The site on this bacterial HicB family antitoxin poses a mixed chemical problem: a helix carries hydrophobic side chains right beside acidic ones, and a nearby loop exposes polar backbone. A partner has to cover the greasy surface without leaving buried polar groups unsatisfied.

Target sequence: MNKKTNKKANKENLPKVEQYLYSVGWSQEDEAFVARAAEFPSLAAHGDTLENALREIKTVVKFVLQDLEETGEFVPEPFGKRSFSGRLVLRMPEYLHRKLALESMQQGVSLNQLLNLKLEAKS

Starting minibinder, 90 residues: MRFRREEEYSEEEIEEVLELVRKYERRGGRVRSEEEVEKRRELREKYEGYRPFSVAFSFLSPDGPMRISEGNLLFARRVLKRALREKRRR

A model of the two together, with the target as the first chain:
């Protein structure tokens, strides 16, 4: 089956640099502000201010996006554009499944409820 | 400010930038020396608008110690090697 439809079929659909998830913070090791983009975890930029570091990482991402588009390689979708249904398939060892199932029964909650309580407590 | 187009950089210039990228890959850490600061200033003026140079060395400060990101160097090396192959093909 040959599908011609592609939601990234032209460069007008290329994500805008500002749509990516950036973080900037002081690095004592580098004696500079370090900026990163979540969708491009191997990339970084530095600056002497928060603003300059942010400008630099956006420049880096811009160049990487241009290169990926020119070579036809995969372009990461900005995190903020991704959909999250809240549904996932979780695989675990059988012993852990049994343990959690027993615990949920003893506490009077569903396995989903127990897992959510445990995940929230740790984050 | 006006930058040269990517195809305007010669094989020799591409090789110079590639050698610089490889130098910092080998060192793998924070580097600071007065001699390197002066060379960085010179190279920045020459290659400021060249994409792989700008990505690789975007955090080089004229006045401070800087550590170069491994991912930025890897990207730059990839682009430089492709550009060099294209120059040598013809």
């Amino acid at each position: 089956m040959n599908k011609k439809t592609n939601k990234k079929a032209n460069k007008e659909n290329l994500p805008k640099v500002e749509q990516y998830l950036y973080s900037v913070g002081w690095s004592q090791e580098d004696e500079a502000f370090v900026a990163r983009a979540a969708e491009f975890p191997s990339l970084a930029a530095h600056g002497d201010t928060l603003e300059n570091a942010l400008r630099e990482i956006k420049t880096v991402v811009k160049f990487v996006l241009q290169d990926l588009e020119e070579t036809g390689e995969f372009v990461p979708e900005p995190f903020g554009k991704r959909s999250f249904s809240g549904r996932l398939v979780l695989r675990m060892p059988e012993y852990l499944h049994r343990k959690l199932a027993l615990e949920s029964m003893q506490q009077g909650v569903s396995l989903n409820q127990l897992l959510n309580l445990k995940l929230e407590a740790k984050s | 400010m006006r930058f040269r187009r990517e195809e305007e950089y010669s094989e020799e210039e591409i090789e110079e930038v590639l050698e610089l990228v490889r130098k910092y890959e080998r060192r793998g850490g924070r580097v600071r020396s007065e001699e390197e600061v002066e060379k960085r200033r010179e190279l920045r003026e020459k290659y400021e608008g060249y994409r792989p140079f700008s990505v690789a060395f975007s955090f080089l400060s004229p006045d401070g110690p800087m550590r170069i990101s491994e991912g930025n160097l890897l990207f730059a090396r990839r682009v430089l090697k492709r550009a060099l192959r294209e120059k040598r093909r013809r």

All structures and binding effects here came from computed models of the complex, with nothing measured. Each mutant was built on, and compared with, the best design so far, called the reference. Changed residues are always the binder's.

## Asn72 in helix 4

Asn72→Glu replaced an amide that hydrogen-bonded to the backbone of target Ala44. Predicted affinity fell sharply. The model could no longer place the binder with confidence; a carboxylate, unable to donate a hydrogen bond and costly to bury, probably suited this backbone poorly.

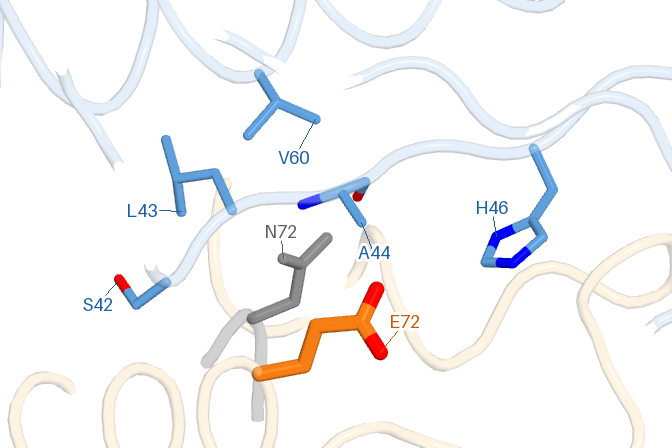
Asn72→Glu, old side chain gray and new orange, with target Ser42, Leu43, Ala44, His46 and Val60 in blue. In every panel, a dashed line is a polar contact in that particular model; some don't hold up in repeat predictions, and the text doesn't count them.

## Asp63 in the loop

Asp63→Ser altered a residue between helices 3 and 4 that had no steady target contact. The change favored predicted binding and entered the reference. Ser63 made no lasting contact either, but binder Ser69 now rested against target Ala44, suggesting an indirect effect.

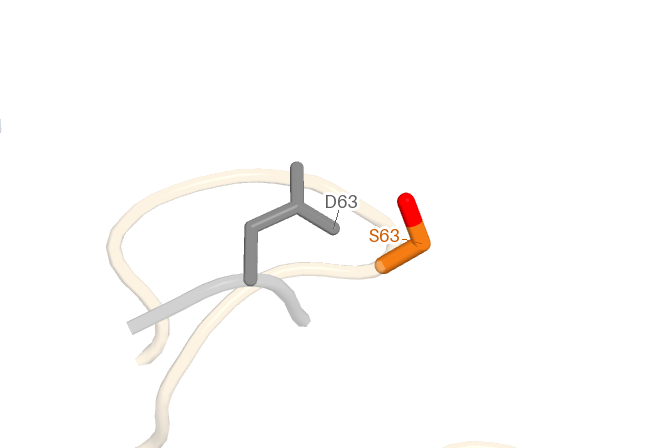
Asp63→Ser, with the old binder laid onto the new pose.

## Ile14 in helix 1

Ile14→Val trimmed a side chain away from the interface. It was predicted to make a better binder and was kept. Val14 stayed clear of the target, but the pose shifted: binder Ser58 met target Phe63, and binder Phe59 met target Val60 and Phe63, while binder Arg51 and Ser69 lost their packing. Helix 3 may have seated better.

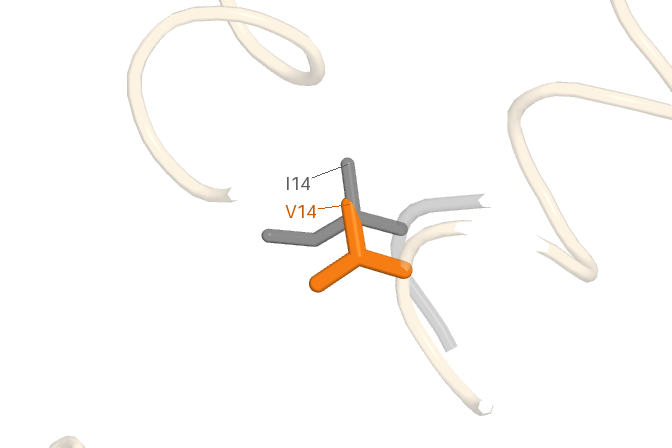
Ile14→Val, with no target residue close enough to draw.

## Arg67 and Phe75

Arg67→Lys + Phe75→Val altered a loop residue salt-bridged to target Glu29 and a helix 4 ring lying on target Val64, Asp67 and Leu68. Computed affinity dropped steeply. No reliable pose emerged. Valine may have left the hydrophobic patch underfilled, though the changes were not separated.

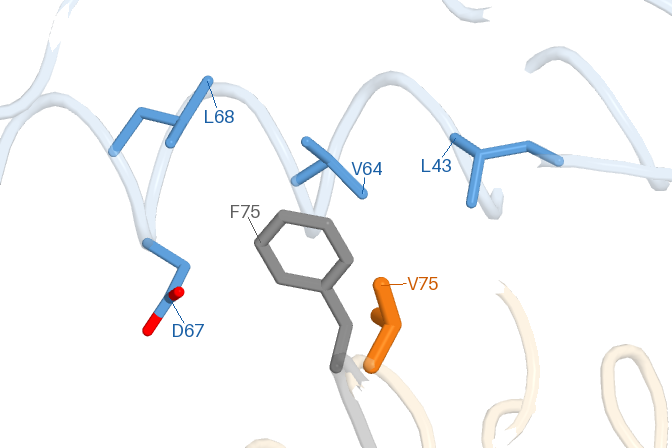
Phe75→Val with target Leu43, Val64, Asp67 and Leu68.

## Phe59 in helix 3

Phe59→Leu removed the ring covering target Val60, Phe63 and Val64. This strongly disfavored modelled binding. Leucine reached only Val60, presumably being too small to span the patch.

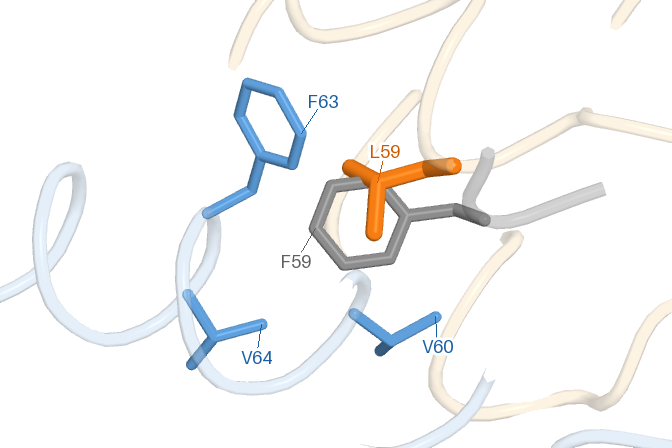
Phe59→Leu with target Val60, Phe63 and Val64.

## Gly64 in the loop

Gly64→Lys added a charged side chain where glycine had grazed target His46. Predicted binding was essentially unchanged, and the reference stood. Lys64 formed a salt bridge with target Glu31, perhaps too exposed to solvent to be worth much.

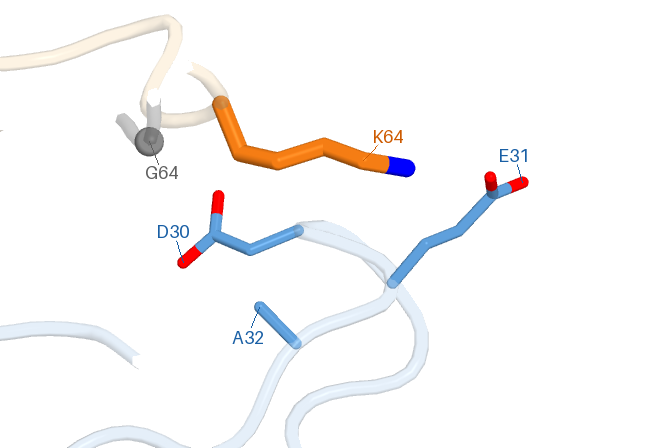
Gly64→Lys with target Asp30, Glu31 and Ala32, the old binder laid onto the new pose.

## An amide at position 78

Arg78→Gln neutralized a helix 4 residue that paired with target Asp67 and Glu73. Predicted affinity fell a long way. The complex became uncertain, plausibly because glutamine lacks the charge and reach to engage those carboxylates.

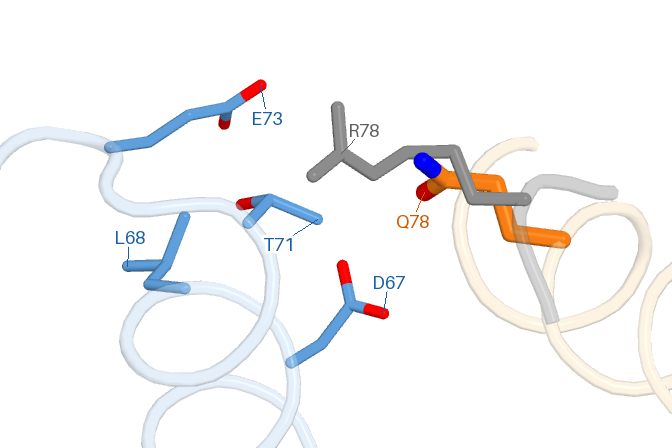
Arg78→Gln with target Asp67, Leu68, Thr71 and Glu73.

## A hydroxyl at position 78

Arg78→Ser put a small polar group in place of the same link to target Asp67 and Glu73. It heavily disfavored computed binding. Again there was no dependable pose, consistent with this acidic patch needing a cation.

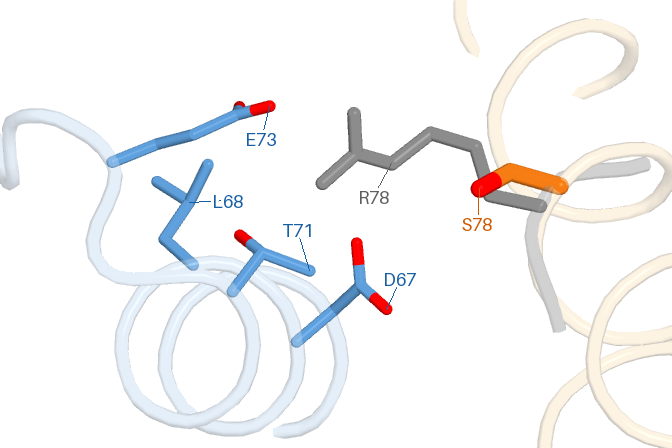
Arg78→Ser with target Asp67, Leu68, Thr71 and Glu73.

## Arg67 in the loop

Arg67→Gln removed the charge paired with target Glu29. The mutant was predicted to bind about as well and was not kept. Gln67 found no steady partner, while binder Arg78 gained a hydrogen bond to target Thr71. The bridge looked dispensable, casting suspicion on Phe75→Val in the earlier pair.

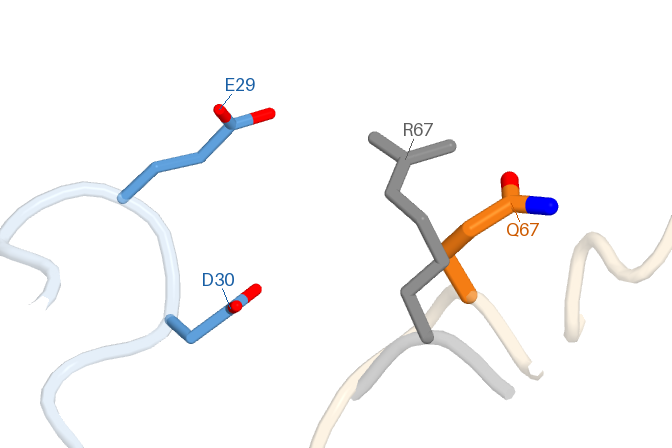
Arg67→Gln with target Glu29 and Asp30.

## Phe59 and Pro65

Phe59→Trp + Pro65→Gly enlarged the ring on target Val60, Phe63 and Val64 and removed a loop proline resting on target His46. Modelled affinity declined sharply. Trp59 retained only Val60, and Gly65 merely skimmed target Asp30 and His46. New contacts, binder Arg44 with target Glu56 and binder Phe75 with target Leu43, did not compensate. An ill-fitting indole or a looser loop could have been responsible.

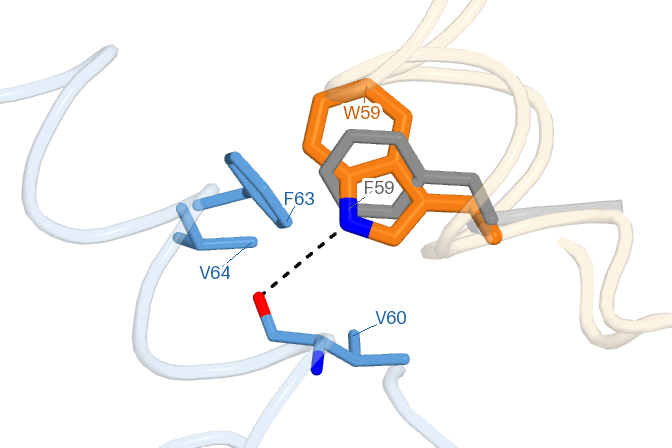
Phe59→Trp with target Val60, Phe63 and Val64.

## Phe59 and Gly64

Phe59→Tyr + Gly64→Lys added a hydroxyl to the ring on target Val60, Phe63 and Val64 and replaced the glycine near target His46. The pair favored predicted binding and was carried forward. Tyr59 preserved the packing and hydrogen-bonded to the backbone of target Phe63 and Val64. Lys64 only brushed target Asp30 and Glu31, and binder Ser69 lost its bonds to the backbone of target Ser42 and Ala44. Since lysine alone had been neutral, tyrosine probably supplied the gain.

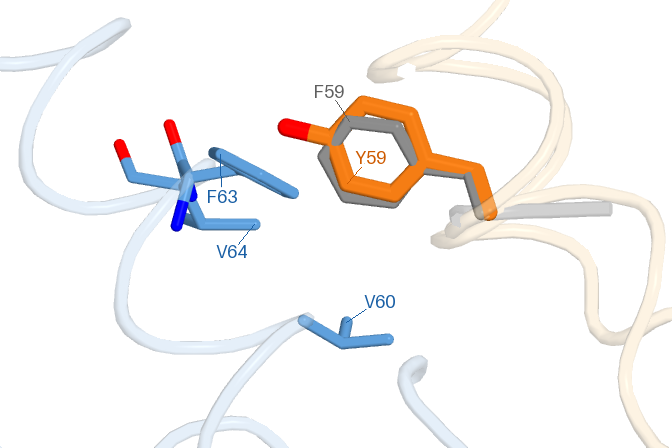
Phe59→Tyr with target Val60, Phe63 and Val64.

## Ser61 in the loop

Ser61→Asn exchanged a polar residue that had no regular partner on the target. The prediction was for an equivalent binder, so serine stayed. Asparagine likewise found nothing to hold.

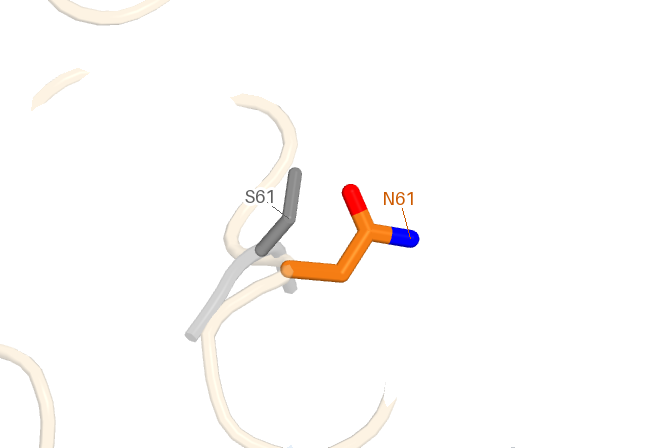
Ser61→Asn, with no target residue near enough to show.

## Tyr59 and Ser63

Tyr59→Trp + Ser63→Tyr replaced the phenol packed and hydrogen-bonded against the target helix, along with an unengaged loop serine. Computed affinity fell steeply. Trp59 still covered target Val60, Phe63 and Val64, but its backbone bonding moved to Val60. Tyr63 lay against target His46 and Gly47, and binder Lys64 and Ser69 also gained contacts. Losing the hydroxyl at 59 may have mattered, but the contacts hardly explain so large a drop.

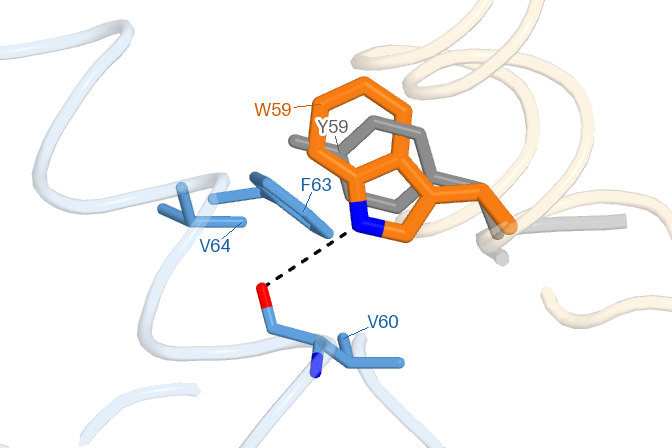
Tyr59→Trp with target Val60, Phe63 and Val64.

## Pro62 in the loop

Pro62→Val replaced a proline in glancing contact with target His46. It was about neutral for predicted binding and was not adopted. Valine touched His46 just as lightly, and binder Ser69 regained its bond to target Ser42 without evident benefit.

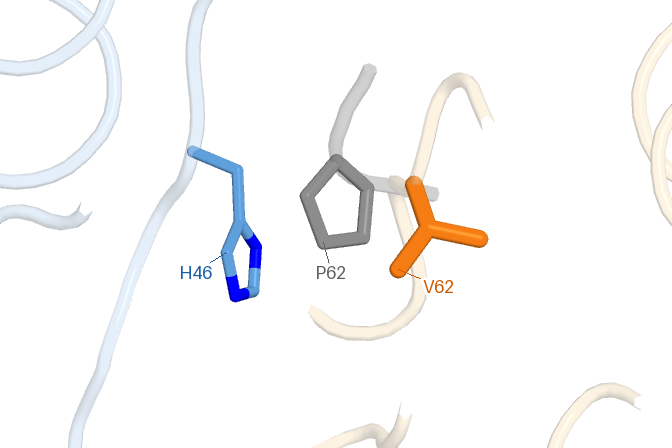
Pro62→Val with target His46.

## Met66 and Phe75

Met66→Tyr + Phe75→Val changed a loop residue that just reached target Asp30 and the ring on target Val64, Asp67 and Leu68. A far poorer binder was predicted. Its placement was unresolved, as with the other Val75 mutant, which implicated the missing ring without isolating it.

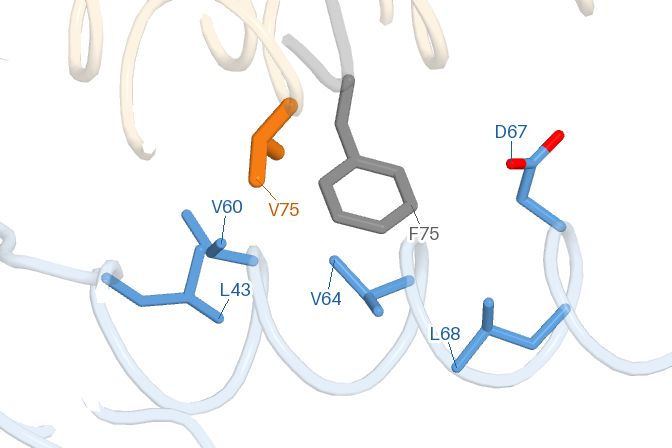
Phe75→Val with target Leu43, Val60, Val64, Asp67 and Leu68.

## A hydroxyl at position 72

Asn72→Ser shortened the side chain bonded to the backbone of target Ala44. Expected affinity dropped greatly. No convincing complex was found; serine can hydrogen-bond, but was probably too short here.

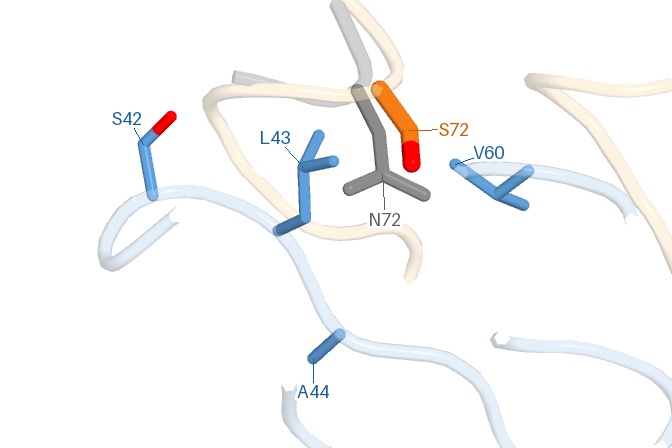
Asn72→Ser with target Ser42, Leu43, Ala44 and Val60.

## Position 63 revisited

Ser63→Asp restored the starting residue where serine had no steady contact. This was roughly neutral in the model, and serine remained. Asp63 was also unengaged, though binder Pro65 met target His46 and the backbone of binder Met66 bonded to target Asp30. Serine's earlier advantage apparently depended on context.

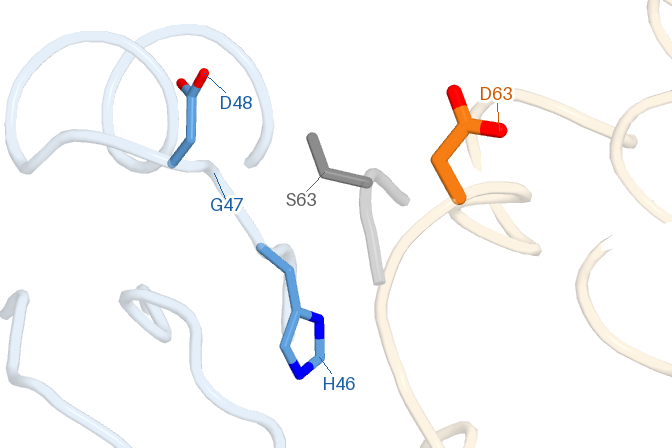
Ser63→Asp with target His46, Gly47 and Asp48.

## An amine at position 78

Arg78→Lys kept the charge of a residue that bridged target Asp67 and Glu73 and by now hydrogen-bonded to target Thr71. The mutant was predicted to be a poorer binder, though the loss was smaller than with glutamine or serine. Lysine held the salt bridges but lost Thr71, suggesting that the broad guanidinium group contributed beyond its charge.

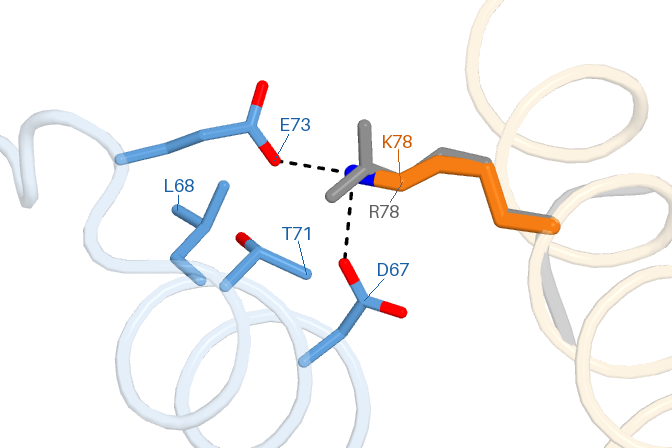
Arg78→Lys with target Asp67, Leu68, Thr71 and Glu73.

## A branched chain at position 72

Asn72→Ile put hydrocarbon in place of the amide bonded to target Ala44. Predicted affinity fell sharply. Ile72 settled against target Val60, the pose shifted, and binder Tyr59 lost its bond to the backbone of target Val64. Packing seemed no substitute for a well-placed amide.

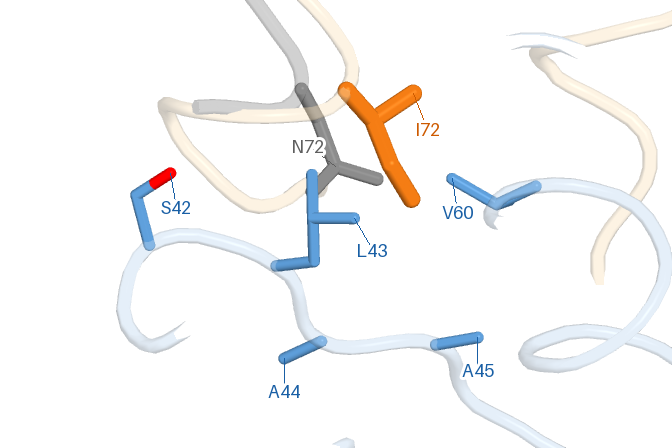
Asn72→Ile with target Ser42, Leu43, Ala44, Ala45 and Val60.

## What this target wants

The best design carried Ile14→Val + Phe59→Tyr + Asp63→Ser + Gly64→Lys. It had a confidently modelled interface and was predicted to bind far better than the start.

Final sequence: MRFRREEEYSEEEVEEVLELVRKYERRGGRVRSEEEVEKRRELREKYEGYRPFSVAFSYLSPSKPMRISEGNLLFARRVLKRALREKRRR

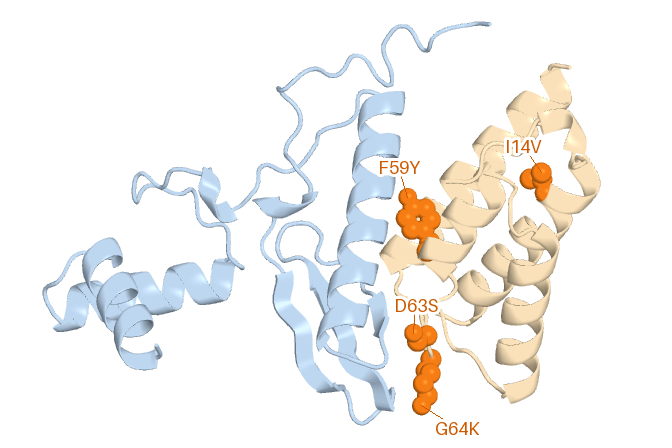
The final complex, target pale blue and binder pale orange, with side chains that differ from the start as orange spheres.

The predictions favored an interface carried by binder helices 3 and 4. Position 59 did best with tyrosine, its ring covering target Val60, Phe63 and Val64 and its hydroxyl reaching the backbone, while binder Val55 and Ser58 also lay against Phe63. Position 75 appeared to need its phenyl ring over target Val64 and Leu68. The polar anchors were binder Asn72, on the backbone of target Ala44, and binder Arg78, among target Asp67, Thr71 and Glu73. Binder Arg82 paired with target Asp67 and Glu70 but was never varied.

The models argued against an acidic, shorter or hydrophobic residue at 72, a neutral residue or even lysine at 78, and leucine at 59. Tryptophan at 59 and valine at 75 also looked unfavorable, though each was tried only alongside another change. Adding or removing a salt bridge in the binder's loop made little predicted difference.